Mutating a minibinder against a Campylobacter curvus DUF695 protein

The target is a DUF695 domain-containing protein from Campylobacter curvus. Its site consists mostly of β-strands, bordered by helices and loops. Nothing here was made or measured: structures and outcomes alike are computed.

Target sequence: MFSKFFGKKQPEQKLQIPQDWGIYMCRVDDKEASFRINLALASIAPIKGYDTRVCIRTWLLNPSERGFPTNEEVQTLYDIEDALMNELEAKGTVFVGTVKSDGWLDSWLYAKGVKDYEAIINEKFSLFKGYKYSIDIKNYAQWETYF

Starting binder: MTRQEVLRLLDQYVEDPGSSTSDLSEEDRKQALSIIHNYFVNRPGLDDETLKIELIGYSRYKE

The predicted pose of the binder on its target:
């Protein structure tokens, strides 16, 4: 018998972000890089009002000789990514992709306006000992870093 | 598969890229190079916008 709780009748309407994930492997000035990107965003970007790019750089603790996560570290980096994206996407951000190179990992998002994103990111990183990170928030109204 | 599972599956390509980028159309190759170039020119500490970019591999999740 289904309950009559109105708060569970229908999910709230939200911007639906199409998903079409791919990965490019490349070399940039002789350093290997991977770009894991939601390629479906090309059909809807620039998304109106999403002028703010949020880039979160996480420095790997023990990068491999190629500058990528080791098998021993990669699960922790996935846990960090999940913690960040679950909260930031719940606040309305759009997860664009992840770039890895030279001992760092960038989480790449677009967002509407300015909110307390830095506070959210700082709080999530407080759960992961020893990780250095930086947060870059800039206005790119035409999604210049995606095109 | 969940998004998280898709992303982890794609990351396996890093360890074994396998094939060349020959499956990319010329338009998709140009798009890939543009994405990579524009991402890196916004990094702090890079000199001039003369980046040497070589596309090595590509994989895309299909249901």
């Amino acid at each position: 018998m289904f309950s009559k709780f109105f708060g569970k009748k229908q999910p709230e309407q939200k911007l639906q972000i199409p998903q079409d994930w791919g990965i490019y492997m490349c070399r940039v000035d002789d350093k290997e890089a991977s770009f894991r990107i939601n390629l479906a965003l090309a059909s809807i970007a620039p998304i109106k009002g999403y002028d703010t790019r949020v880039c979160i750089r996480t420095w790997l603790l023990n990068p491999s000789e190629r500058g990528f996560p080791t098998n021993e570290e990669v699960q922790t980096l996935y846990d960090i990514e999940d913690a960040l994206m679950n909260e930031l996407e719940a606040k309305g951000t759009v997860f664009v992709g992840t770039v890895k190179s030279d001992g760092w990992l960038d989480s790449w998002l677009y967002a509407k306006g300015v909110k307390d994103y830095e506070a959210i990111i700082n709080e999530k990183f407080s759960l992961f000992k020893g990780y250095k990170y930086s947060i870059d928030i800039k206005n790119y109204a035409q999604w210049e870093t995606y095109f | 598969m969940t998004r998280q599972e898709v992303l982890r599956l794609l990351d396996q390509y890093v360890e074994d890229p396998g094939s060349s980028t020959s499956d990319l159309s010329e338009e998709d190759r140009k798009q890939a190079l543009s994405i990579i170039h524009n991402y890196f020119v916004n990094r702090p500490g890079l000199d001039d916008e003369t980046l040497k970019i070589e596309l090595i591999g590509y994989s895309r999740y299909k249901e």

The binder's strand pairs backbone to backbone with target W21, I23, M25 and R27. Its first helix lies against target W21, R36 and Y78, and its second against target F35, W104 and W108. Each mutant of the binder is compared with the parent sequence, meaning the best design so far.

The mutant V6F, L10D, G57K ranks worse. Binder L10 rests against target W21, G22, I23 and R36, whereas aspartate only grazes R36 and N71. A charge probably suits that largely nonpolar patch poorly, although binder F6 now reaches target W21 and I23.

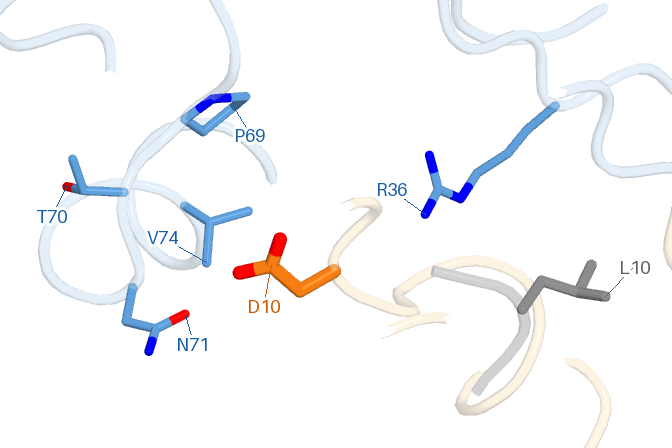
L10D near target R36 and N71, old binder superposed on the new pose, with the old side chain gray, the new orange and the target blue. Here and below, any dashes link polar atoms that lie close in one sampled model; some don't hold up in repeat predictions, and the text doesn't count them.

With Q4L, I36V and T50K, predicted affinity falls. Binder V36 keeps isoleucine's partners, target C26 and F35, but may fill the space less well. Binder L4 also puts a hydrocarbon against acidic target D82.

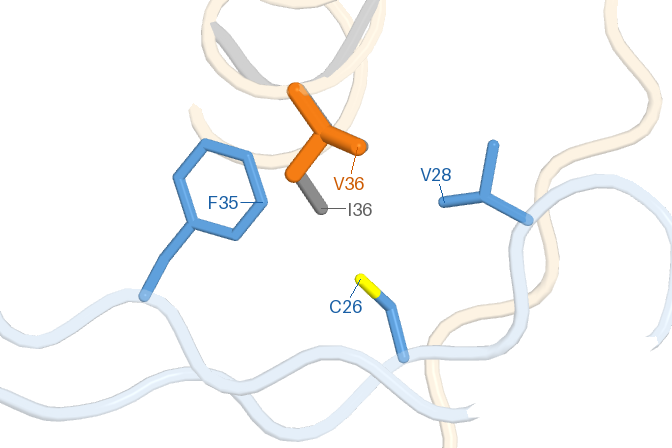
I36V beside target C26, V28 and F35.

R8K, D11N and F40M together score far below the parent sequence. Binder D11 forms salt bridges with target R36 and K100 and hydrogen-bonds to Y78; neutral asparagine does neither, a plausible cause. Binder K8 also leaves target Y78, and binder M40 loses target W104.

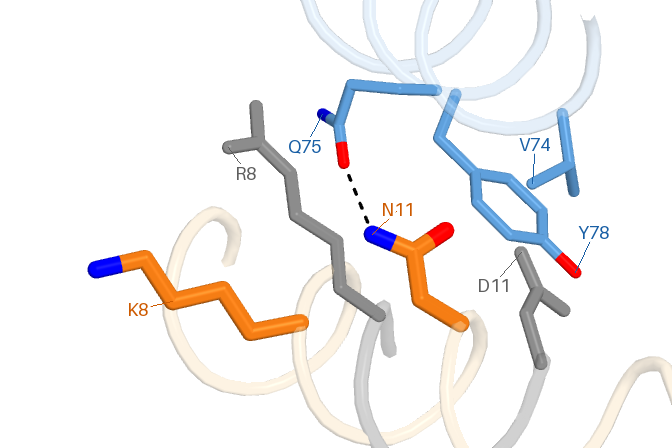
D11N and R8K near target V74, Q75 and Y78, with the old binder superposed on the new pose.

Predicted binding is much weaker for R3D, L7N, A32L. Binder R3 and L7 both lie against target W21, and R3 pairs with target E89. In the mutant the pose shifts, with binder D3 hydrogen-bonding to target S64 and binder N7 to target R66. Short polar groups seem unable to hold the helix in place.

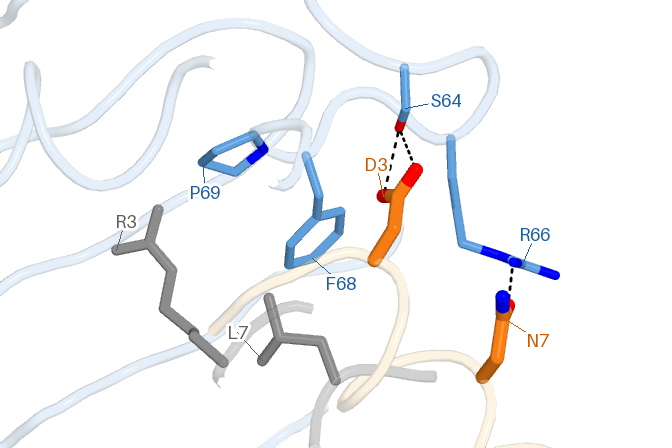
R3D and L7N near target S64, R66 and P69, with the old binder superposed on the new pose.

S34I, L51V, I56P is a much poorer predicted binder. Proline has no amide hydrogen, and the backbone bond from binder position 56 to target M25 disappears. Binder I34 also cannot make serine's hydrogen bond to the backbone of target F147. Either loss could matter.

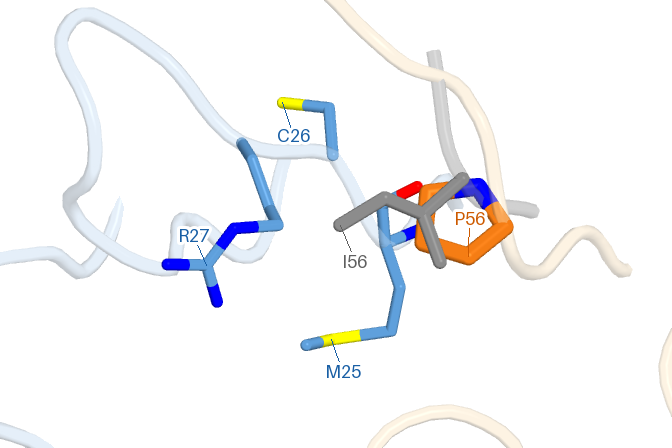
I56P against target M25, C26 and R27.

R3T, L55V and R60Y leave the ranking about the same. The salt bridges from binder R3 to target E89 and binder R60 to target D20 both go, so neither looks essential, though a new hydrogen bond from binder Q4 to target R36 may compensate.

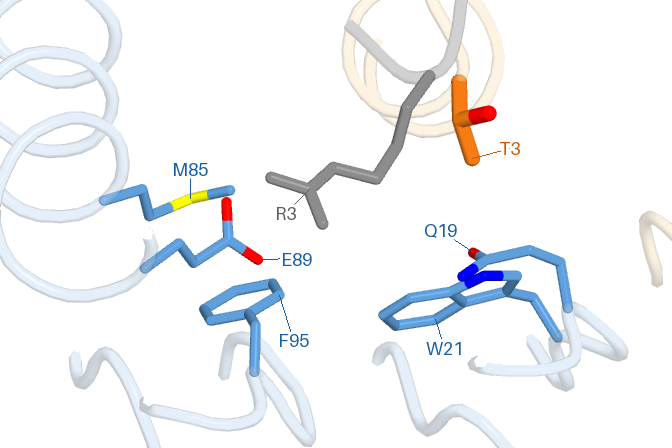
R3T near target Q19, W21, E89 and F95.

The combination R3E, L10V, L55D ranks far worse, and no reliable pose emerges, so any explanation is tentative. Glutamate reverses a charge that faced target E89, valine shortens the side chain beside target I23, and aspartate replaces a hydrophobic partner of target Y24.

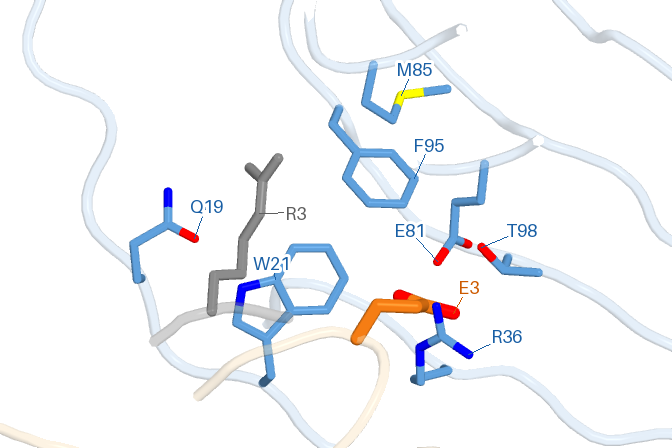
R3E near target W21, E81 and F95, with the mutant superposed on the earlier pose.

Predicted affinity hardly changes with L7V, I53V and S59T. Binder V7 trades target W21 for Y78 while keeping R36, and binder T59 preserves the backbone bond to target I23. These conservative changes appear to be tolerated.

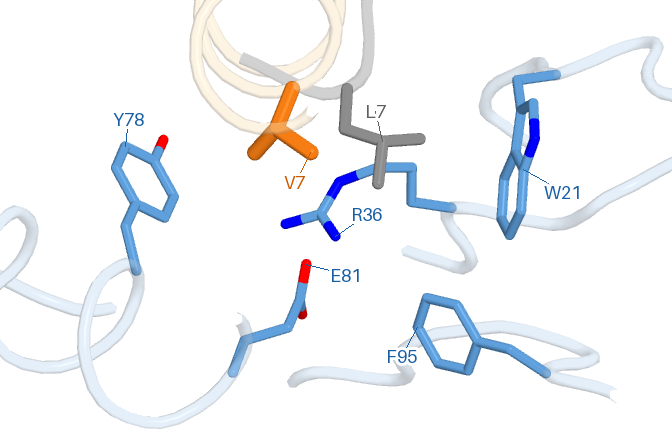
L7V among target W21, R36 and Y78.

A32F, F40Y, S59G scores level with the parent sequence. Binder F32 meets target Y24 as alanine does, and binder Y40 retains target V28 and F35 while losing W104. Pairing with target I23 survives at binder G59, since it needs no side chain.

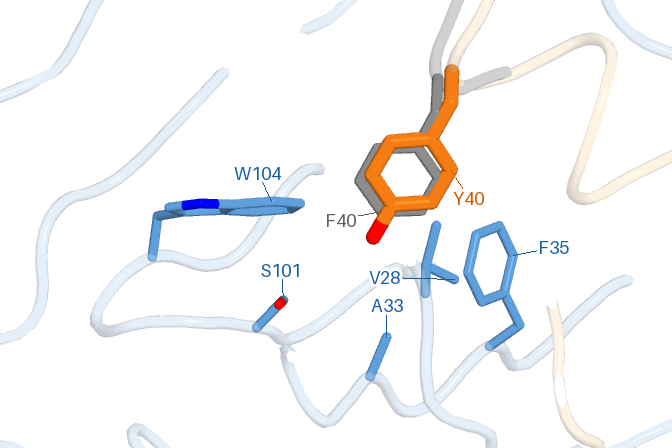
F40Y near target V28, F35 and W104.

For L10F, L51M and S59K, predicted binding is essentially unchanged. Binder F10 covers the same target residues as leucine, W21, G22, I23 and R36, so a nonpolar ring evidently fits. Binder K59 keeps the strand pairing, and binder M51 remains peripheral.

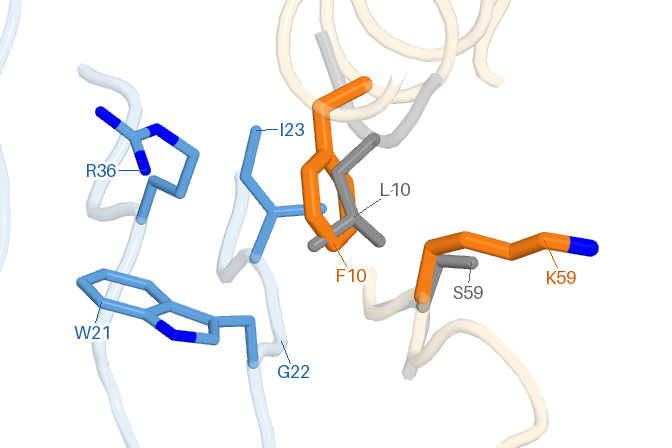
L10F and S59K beside target W21, G22, I23 and R36.

I35M, N42D, G57Y is a poorer predicted binder. Binder M35 extends from target W108 to F35, I37 and Y146, but binder D42 gives up asparagine's packing against target Y140 and T145. Binder Y57 adds bulk against target M25, as lysine did earlier. The extra contacts do not seem to repay the other changes.

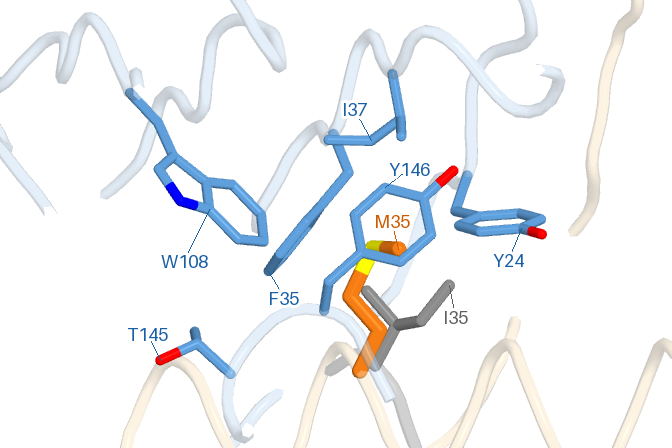
I35M among target F35, I37, W108 and Y146.

L7A, R8K and V14L rank about even with the parent sequence. Binder A7 still touches target R36, and binder L14 keeps valine's contacts with target M25 and F68. Binder K8 stays on target Y78 this time, suggesting that R8K alone does not explain the earlier large drop.

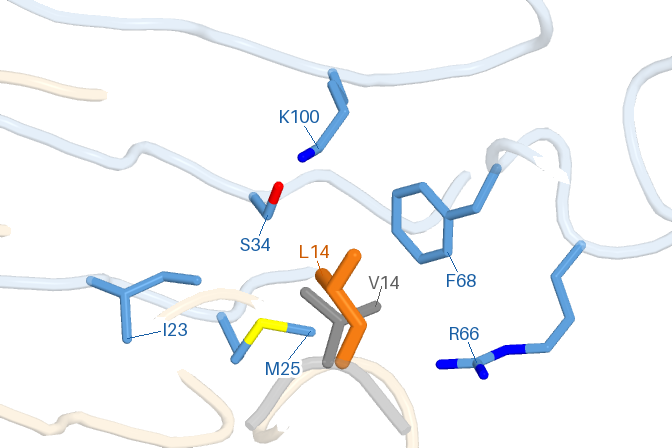
V14L near target M25, R66 and F68.

Predicted affinity rises with D11E, D28E and S59A. Binder E11 keeps the salt bridges to target R36 and K100 and the hydrogen bond to Y78, and its longer chain now lies along K100. Binder A59 adds nonpolar contact with target I23, while binder E28 makes no lasting contact. Glutamate's reach may help, but no mutant isolates it. All three mutations enter the parent sequence.

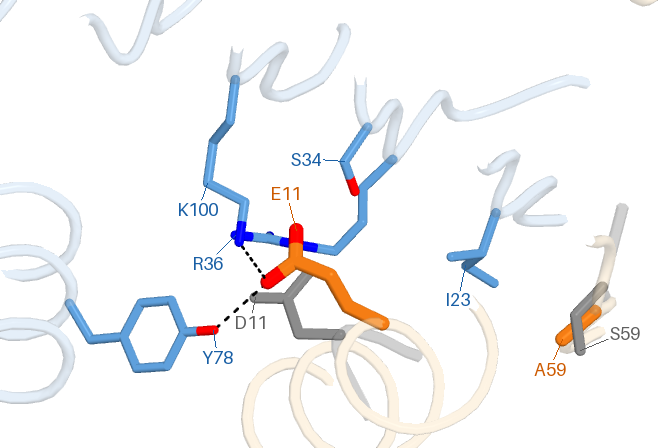
D11E and S59A with target I23, R36, Y78 and K100.

L10Y, A32M, G57D scores far below this new parent sequence and yields no trustworthy pose. Aspartate may intrude a charge where binder G57 pairs with target M25, and tyrosine brings a hydroxyl toward nonpolar target I23. Without a dependable structure, these remain guesses.

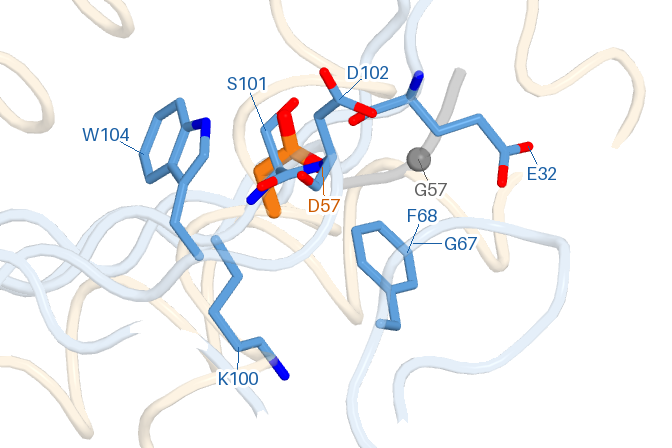
G57D near target F68, K100 and D102, with the mutant superposed on the earlier pose.

With E11K, N42Q and R60W, predicted binding is far weaker, and the pose is again uncertain. Lysine would face the positive charges of target R36 and K100, making repulsion a likely cause. The hydrogen bonds of binder N42 to target Y140 and E144, and the salt bridge of binder R60 to target D20, are also at risk.

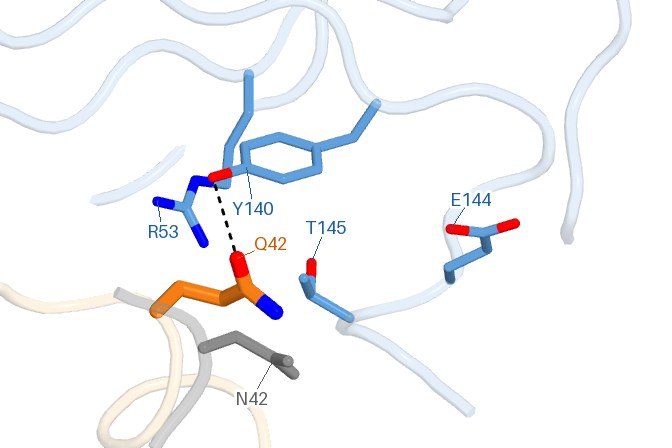
N42Q near target R53, Y140, E144 and T145.

L7I, N42T, P44L is a better predicted binder. Binder I7 touches target I23 and R36 as well as W21. Binder T42 exchanges hydrogen bonds to target Y140 and E144 for ones to R53 and T145. Binder L44 reaches target W104, which proline did not, although binder F40 lets go of it. Improved nonpolar packing plausibly contributes, and the mutations are kept together.

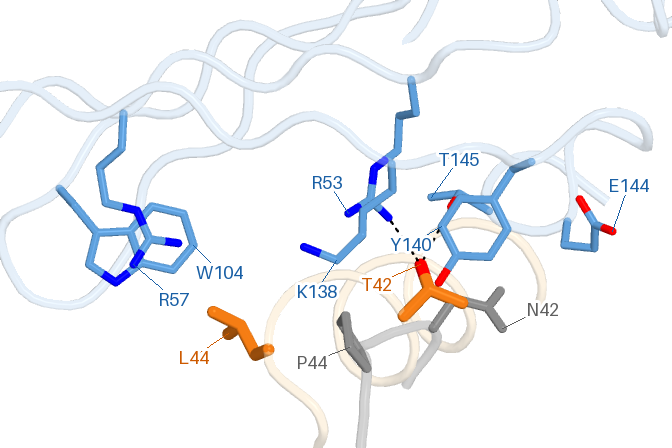
N42T and P44L with target R53, W104, Y140 and T145.

The best design therefore carries L7I, D11E, D28E, N42T, P44L and S59A. It ranks far better than the start, and its interface is predicted with confidence.

Final binder: MTRQEVIRLLEQYVEDPGSSTSDLSEEERKQALSIIHNYFVTRLGLDDETLKIELIGYARYKE

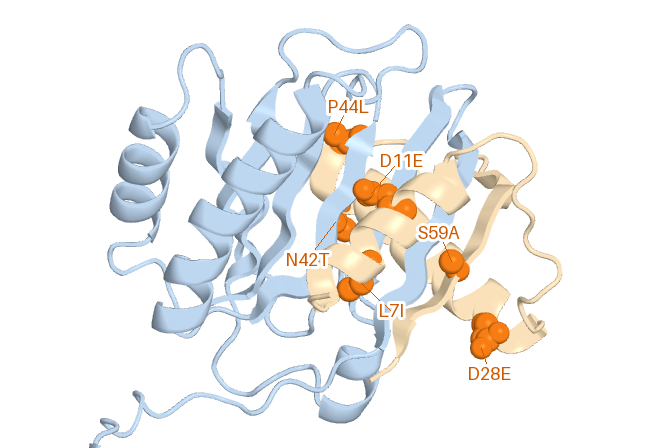
The final complex, with the target pale blue, the binder pale orange and side chains that differ from the start as orange spheres.

Because the mutations came in groups, the lessons for single positions are inferences. The predictions favor an unbroken binder strand along target W21 to R27, with no proline at binder position 56 and glycine kept at 57; position 59 is permissive. On the first helix, they favor an acid at 11, glutamate in the best design, facing target R36 and K100, and hydrophobic residues at 7 and 10 near target W21 and I23.

On the second helix, the favored design sets binder I35, I36, Y39 and F40 against the surface around target F35 and W108, with Y39 hydrogen-bonded to target D106. Binder T42 bonds to target R53 and T145, and binder L44 covers target W104. The predictions argue against a neutral or positive residue at binder position 11, acids at 3, 10, 42, 55 or 57, and polar groups in place of the first helix's hydrophobic contacts.